The target was an organic solvent tolerance-like N-terminal domain-containing protein: MLKPFSIIRSFLYLLIVFNASFASSLGESEKKEPVIITSQTLTADNKNNTAVFEGTVVAKSGDIAMYSDKMTVFYSEAEKKIAKIHAVGHVKVHKKETALFSDEAVYLNDDEKIIFTGNPKAVEGENVITGKEIIFYIRDDRAVVQGSRVILQNAKRLN

The starting design was a 65-residue minibinder: SKVVVTAIVEKDGKRRSVVFSVPEDKFALAFQRAAEAGERLRKELSPDPDDSDLKVTVELEVVDN

Backbone model:
Amino acid sequence: MLKPFSIIRSFLYLLIVFNASFASSLGESEKKEPVIITSQTLTADNKNNTAVFEGTVVAKSGDIAMYSDKMTVFYSEAEKKIAKIHAVGHVKVHKKETALFSDEAVYLNDDEKIIFTGNPKAVEGENVITGKEIIFYIRDDRAVVQGSRVILQNAKRLN
Amino acid sequence: SKVVVTAIVEKDGKRRSVVFSVPEDKFALAFQRAAEAGERLRKELSPDPDDSDLKVTVELEVVDN
């Protein structure tokens, strides 16, 4: 007859230790950065789930800041969060040493990216990127250009 | 988690504000209420709808329980 008790006790002892270690790592949470939006006027539209900020609009969160003449915030009732922000007029975004400029931009919350259109330009140090459309991936600090444009290395024009 | 909302309206050194919170799964409602509160406070400070000297600030912060 086999000696199953010795094996079972060793197995159970190992499983208890493993489970306790796994469970303790689940209780941690990360602090979230506040979102601060400043404008001259603010209009809420409950029927369309939008809020419109107009006049010298500034939106900040963490190390990112966005500026424009007008920003429209779109909510998602299904997802219980902000879906996107549409910025129009003299758009400027900066994060650390990267600055982006355009006539229009769309922030997509789920994708964590900003799409710049209307004479978009991205600047980092001496490097200048222009094109038809620039996509900035916030988590990667990376800009991608669409359309046929030349990458310029001329800091004098940017200062 | 909950969303703490602060709406502030300023004009010529006058300042009005409101603070409230809602559960995180009602984020759209919290932001919408912040916009409505800001508009109400704006009207209290400046009954002239064409007043361009107003400054409206909305702050949203997710706070863990």
């Amino acid at each position: 007859m086999l000696k199953p008790f010795s094996i079972i006790r060793s197995f159970l002892y190992l499983l208890i230790v493993f489970n306790a270690s796994f469970a303790s790592s689940l209780g941690e949470s990360e602090k979230k950065e506040p979102v601060i939006i400043t404008s001259q006027t603010l209009t809420a539209d409950n029927k369309n789930n939008t809020a419109v900020f107009e006049g010298t609009v500034v939106a900040k969160s963490g190390d990112i800041a966005m500026y424009s003449d007008k920003m429209t915030v779109f909510y998602s009732e299904a997802e219980k969060k902000i879906a996107k922000i549409h910025a129009v007029g003299h758009v400027k975004v900066h994060k650390k040493e990267t600055a982006l400029f355009s006539d229009e931009a769309v922030y997509l919350n789920d994708d964590e990216k900003i799409i710049f259109t209307g004479n978009p330009k991205a600047v980092e140090g001496e490097n200048v990127i222009t094109g038809k459309e620039i996509i900035f991936y916030i988590r990667d600090d990376r800009a991608v250009v669409q359309g046929s444009r030349v990458i310029l290395q001329n800091a004098k024009r940017l200062n | 988690s909950k969303v703490v909302v602060t709406a502030i309206v300023e004009k010529d050194g006058k300042r009005r504000s409101v603070v409230f919170s809602v559960p995180e799964d009602k984020f759209a409602l919290a932001f919408q209420r912040a916009a409505e509160a800001g508009e109400r406070l704006r009207k209290e400070l400046s009954p002239d709808p064409d007043d361009s000297d107003l400054k409206v600030t909305v702050e949203l912060e997710v706070v863990d329980n």

The site combined a target strand with the sheet face beside it. Binder strand 3 paired with that strand through backbone hydrogen bonds from V56, V58 and L60 to target S39, I37 and V35, respectively. Binder helix 1 covered the face, setting F27 against target K81 and I82, F31 among target A51, F53, V73 and Y75, and A35 over target L42 and A44. All structures and effects on binding described here were predicted by computer, and none was measured in a laboratory.

## Step 1: F31->I

The change F31->I in binder helix 1 underperformed the starting design in silico. The phenylalanine ring had rested on target A51, F53, V73 and Y75, whereas the variant could not be placed reliably. A shorter, branched side chain probably covered this broad hydrophobic patch poorly. The starting design remained the incumbent, meaning the best so far and the basis for the next step.

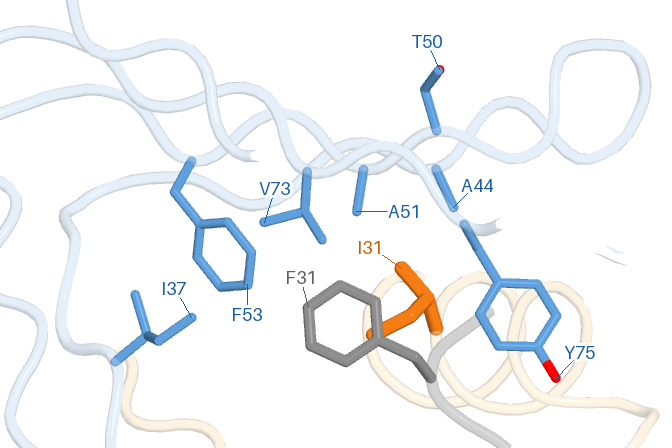
Binder F31->I is shown with the old side chain gray, the new one orange and target residues, including A51, F53, V73 and Y75, blue. Only one of the repeated predictions is pictured each time, with dashes for its possible hydrogen bonds; the text goes by what most predictions agree on, which may be fewer bonds.

## Step 2: A35->K and L60->M

With A35->K in helix 1 and L60->M in strand 3, computed binding went down. Binder A35 had touched target L42 and A44, and binder L60 had paired with target V35. No dependable pose emerged. A long, charged lysine may have suited the close nonpolar contact badly, though its effect was not isolated.

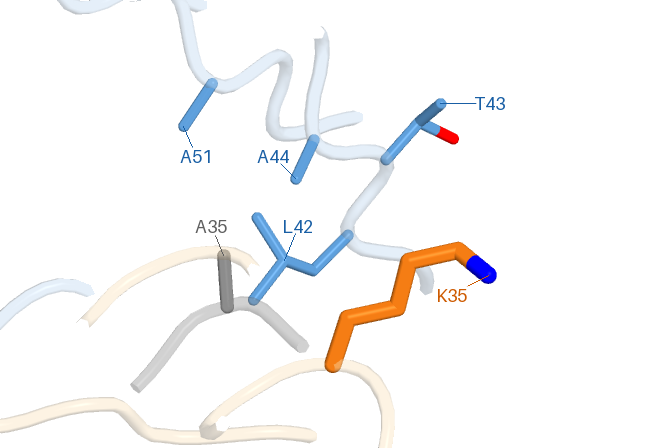
Binder A35->K is shown beside target L42, T43, A44 and A51.

## Step 3: F31->V and D64->Q

Combining F31->V in the helix with D64->Q in a loop lowered computed binding. Binder D64 had made no consistent contact, and the variant's placement was uncertain. Removing the ring from the patch around target F53 and Y75 was the likelier cause, as in step 1.

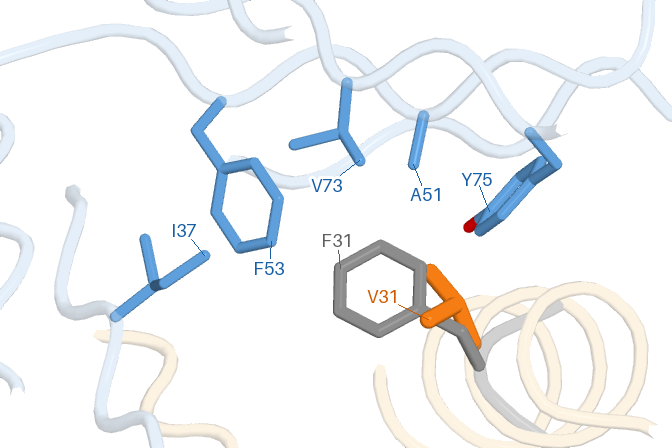
Binder F31->V is overlaid on the earlier pose near target F53, V73 and Y75.

## Step 4: E39->I and T57->Y

Computed binding fell sharply with E39->I in the helix and T57->Y in strand 3. Binder E39 had lacked a steady partner, while T57 had hydrogen-bonded to target T38. A bulky tyrosine may have disrupted that bond, but there was no trustworthy pose in which to check.

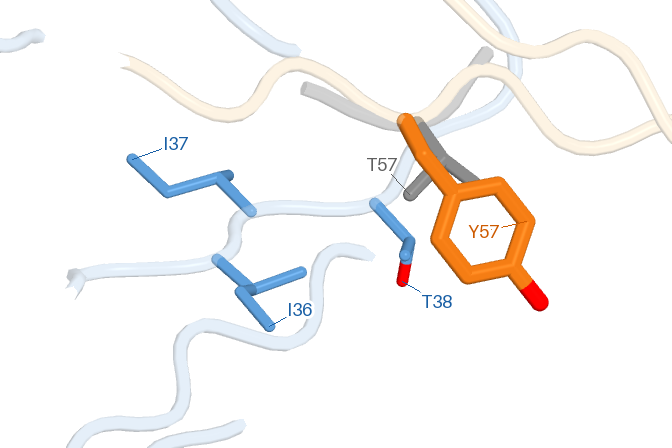
Binder T57->Y appears with target I36, I37 and T38.

## Step 5: S52->D

The loop change S52->D left computed binding essentially unchanged. Serine had only grazed target Q40, and aspartate formed a backbone hydrogen bond with it. The added bond brought no evident benefit, and the change was not kept.

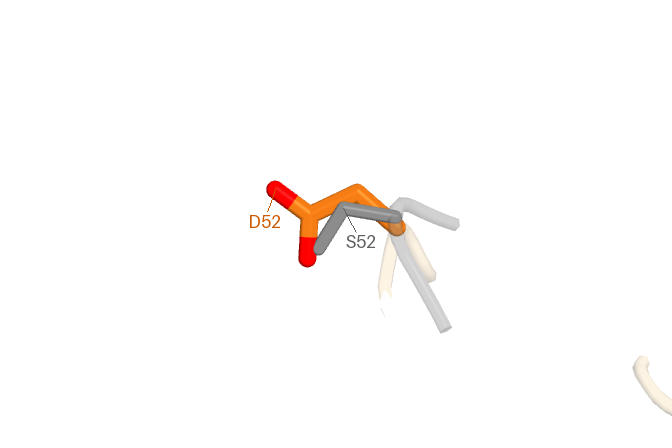
Binder S52->D is shown with no target residue near enough to draw.

## Step 6: D51->T and V56->L

Together, D51->T in the loop and V56->L in strand 3 far outperformed the incumbent in silico. Binder T51 leaned on target T41, where aspartate had found no steady contact. Binder L56 kept the backbone bond to target S39 and also reached target L42, although binder A35 lost touch with target A44. The longer leucine plausibly added hydrophobic burial to the strand pairing, but the credit could not be divided. Both changes were carried forward.

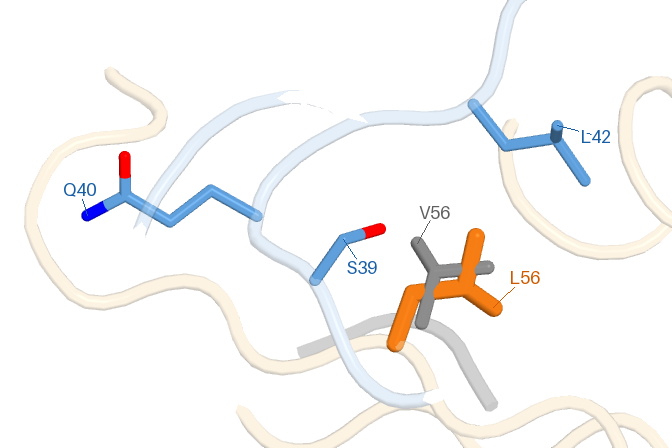
Binder V56->L is shown with target S39, Q40 and L42.

## Step 7: L56->M and L60->V

The strand 3 changes L56->M and L60->V underperformed the new incumbent in silico. Both positions kept their backbone bonds, but binder M56 lay against target Q40 and T41 instead of L42. Exchanging a hydrophobic partner for more polar ones may have contributed, as may the smaller side chain at binder position 60.

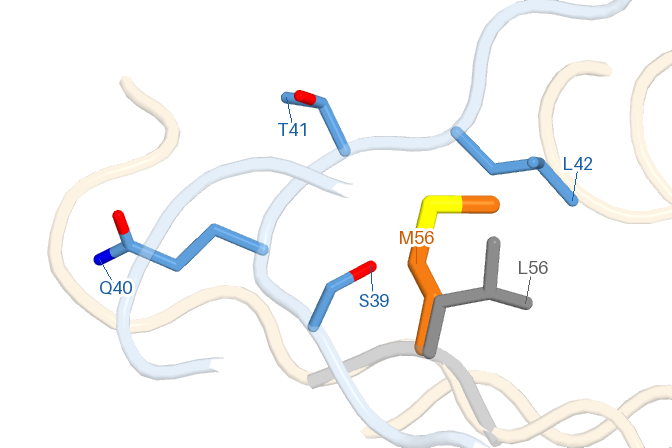
Binder L56->M appears near target S39, Q40, T41 and L42, with the old binder overlaid on the new pose.

## Step 8: L54->H and V58->F

Pairing L54->H in the loop with V58->F in strand 3 sent computed binding far down. Binder position 54 still only skimmed target S39 and Q40. Binder F58 stayed bonded to target I37 and reached target L42 and F53, while binder L56 lost its hold on L42. The ring may have crowded out its neighbour, though histidine could have shared the blame.

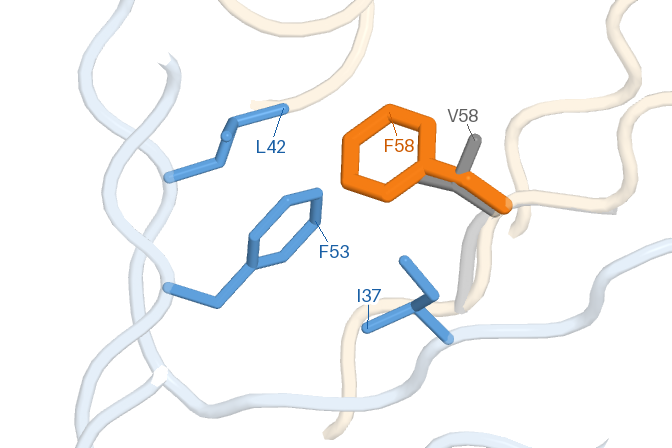
Binder V58->F is shown among target I37, L42 and F53.

## Step 9: F27->W and L60->H

A variant with F27->W in the helix and L60->H in strand 3 underperformed heavily in silico. The pose moved. Binder W27 added target K81 to the earlier partners Y75 and I82, and binder D25 gained a salt bridge to target K80. Binder H60, however, lost the backbone bond to target V35 and met target I16. The broken strand pairing may have outweighed the gains.

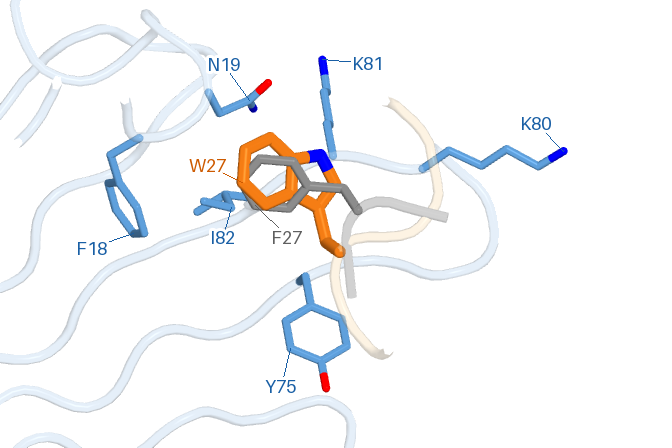
Binder F27->W appears near target Y75, K80, K81 and I82, with the old binder overlaid on the new pose.

## Step 10: A28->S and L60->H

When A28->S in the helix accompanied L60->H, computed binding dropped steeply. Binder A28 had rested on target Y75, but in the shifted pose serine merely brushed target N46, N49, Y75 and E77. Binder V58 gained contact with target F53, and binder H60 kept the bond to target V35. Loss of that bond therefore could not explain both H60 results.

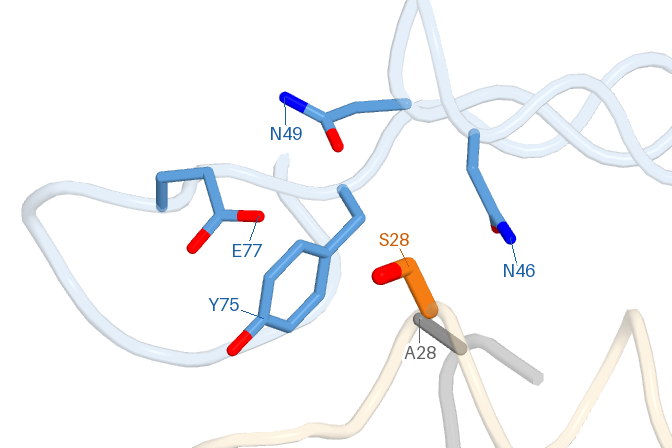
Binder A28->S is shown with target N46, N49, Y75 and E77.

## Step 11: A35->L and T57->Q

The helix change A35->L and the strand change T57->Q brought computed binding down a long way. The old residues had contacted target L42 and T38, respectively, and the new complex was too uncertain to interpret. Either longer side chain may have fitted poorly at such close range.

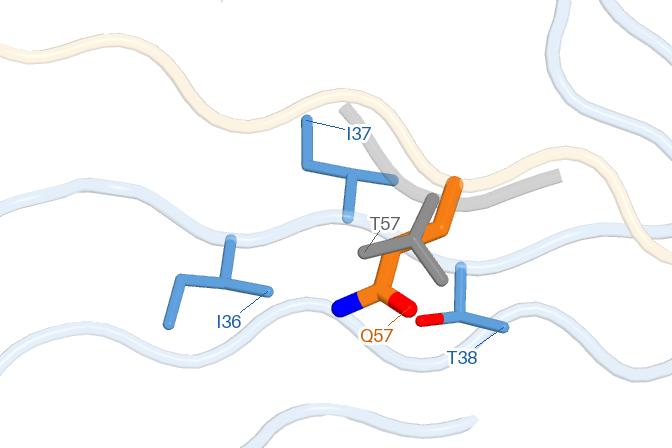
Binder T57->Q is overlaid on the earlier pose beside target I36, I37 and T38.

## Step 12: L60->Y

On its own, L60->Y in strand 3 greatly underperformed the incumbent in silico. The backbone bond to target V35 survived, so the contacts did not explain the drop. Alongside the H60 variants, the result suggested that polar rings suited this position less well than leucine.

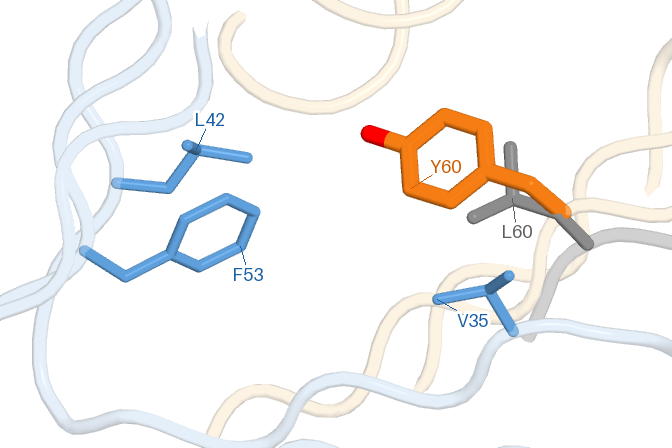
Binder L60->Y appears with target V35, L42 and F53.

## Step 13: L56->N and T57->Y

Computed binding went far down with the adjacent strand changes L56->N and T57->Y. Binder L56 had engaged target S39 and L42, and binder T57 had bonded to target T38. The variant had no credible placement. Polar asparagine was probably a poor partner for L42, but Y57 had also featured in the large drop of step 4.

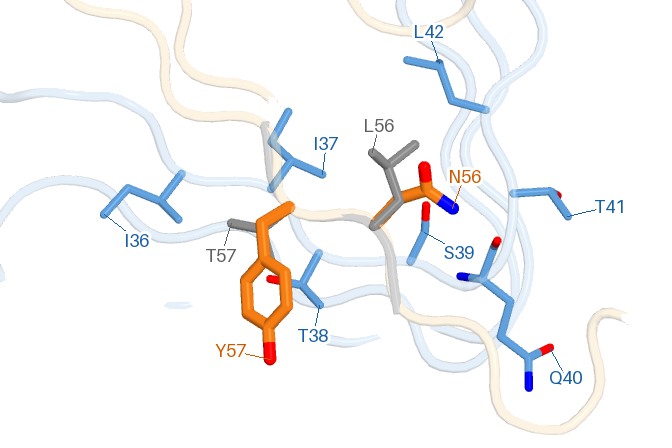
Binder L56->N and T57->Y are overlaid on the earlier pose along target I36 through L42.

## Step 14: T51->P

With T51->P in the loop, computed binding stayed about level. A backbone hydrogen bond to target Q40 replaced the contact with target T41, suggesting that the loop had more than one workable arrangement. The incumbent kept T51.

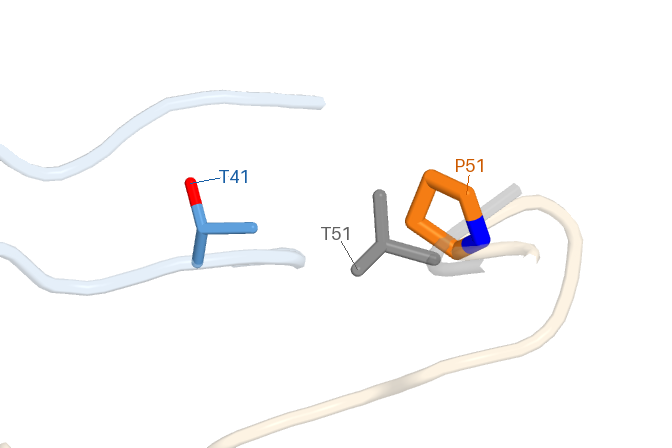
Binder T51->P is shown beside target T41.

## Step 15: L54->T

The loop change L54->T raised computed binding and was carried forward. Both residues made only glancing contact with target S39 and Q40, leaving the gain unexplained by the interface. Threonine may have better suited the loop's shape just before strand 3.

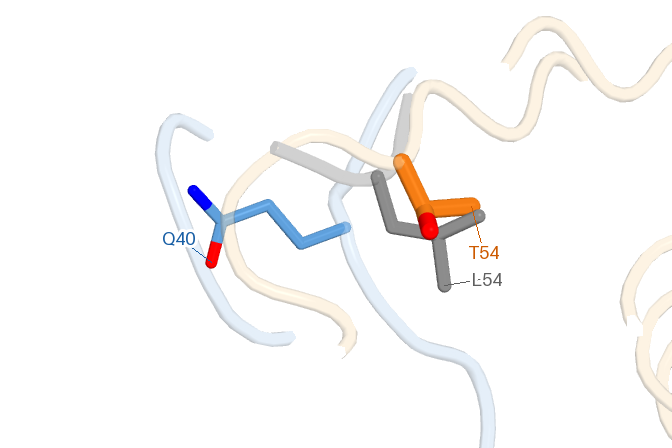
Binder L54->T appears next to target Q40.

## Step 16: V3->L and A28->G

The combination of V3->L in strand 1 and A28->G in the helix outperformed the incumbent in silico and replaced it. Binder position 3 had no steady target contact before or after. Binder G28 exchanged alanine's packing against target Y75 and E77 for backbone hydrogen bonds to target N46 and E77. Binder F27 also gained a backbone bond to E77, and binder V58 met target F53. Removing the methyl group perhaps let the helix settle closer, although L3 may have helped within the binder.

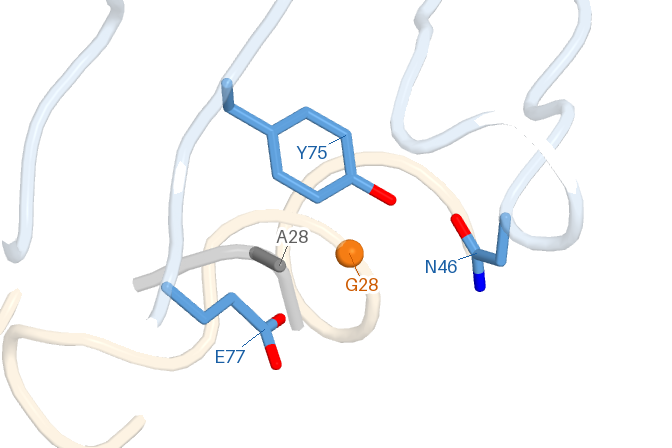
Binder A28->G is shown with target N46, Y75 and E77.

## Step 17: F31->H and E59->D

With F31->H in the helix and E59->D in strand 3, computed binding plunged. Binder H31 retained target A51 and F53 but lost V73 and Y75, and binder D59 retained target I36 but lost P34. The backbone bonds from binder F27 to target E77 and from binder G28 to target N46 disappeared, as did binder E61's contact with target P34. The smaller, more polar ring probably covered too little of the patch, though the shortened acid may also have mattered.

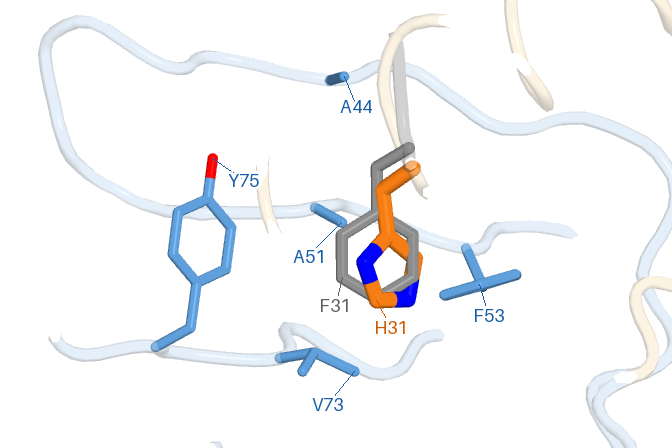
Binder F31->H appears among target A44, A51, F53, V73 and Y75.

## Step 18: A35->I and T57->S

The variant carrying A35->I in the helix and T57->S in strand 3 underperformed in silico. Binder I35 reached beyond target L42 to T43 and A44, and binder S57 preserved the hydrogen bond to target T38. Binder D25 picked up target E77, but binder G28 lost its bond to target N46 and binder K55 parted from target T38. The extra bulk at position 35 may have nudged the helix out of place.

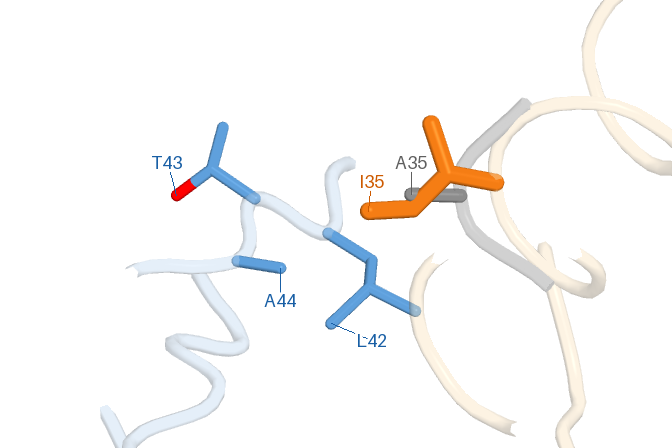
Binder A35->I is shown beside target L42, T43 and A44.

## The resulting design

The best design overall came from step 16 and far outperformed the start in silico. It carried V3->L, A28->G, D51->T, L54->T and V56->L, and its interface was predicted with confidence.

Its sequence was: SKLVVTAIVEKDGKRRSVVFSVPEDKFGLAFQRAAEAGERLRKELSPDPDTSDTKLTVELEVVDN

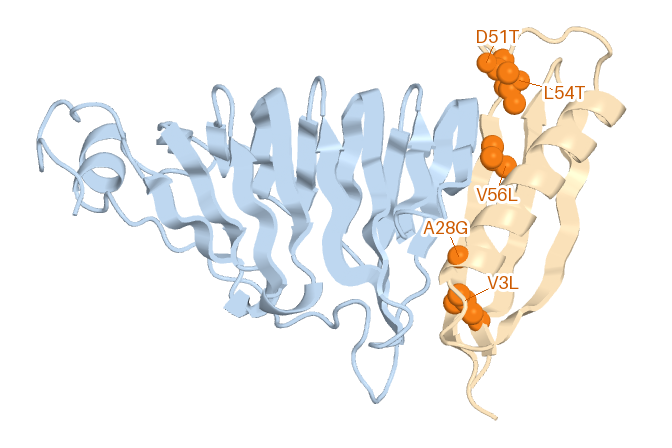
The whole final complex is shown with the target pale blue, the binder pale orange and side chains that differ from the start as orange spheres.

## What the predictions favored

The predictions favored a binder strand paired with target V35, I37 and S39. The preferred side chains were leucine at binder position 56, reaching target L42, threonine at 57, bonding to target T38, a compact valine at 58 and leucine at 60. Every variant with a ring at 57, 58 or 60 lost heavily in computed binding, though only Y60 was tested alone.

On the binder helix, they favored phenylalanine at 31 to span target A51, F53, V73 and Y75, with F27 retained against target Y75 and I82. Small residues accompanied these rings: glycine at 28, near target N46 and E77, and alanine at 35, over target L42. In the binder loop, threonine was preferred at 54, while 51 and 52 tolerated the single changes tried.

Since many changes came in pairs, several of these preferences remained inferences. On that evidence, the things to avoid in the binder were smaller or more polar residues at 31, bulk at 35, rings at 57, 58 or 60, and anything that took position 56 away from target L42.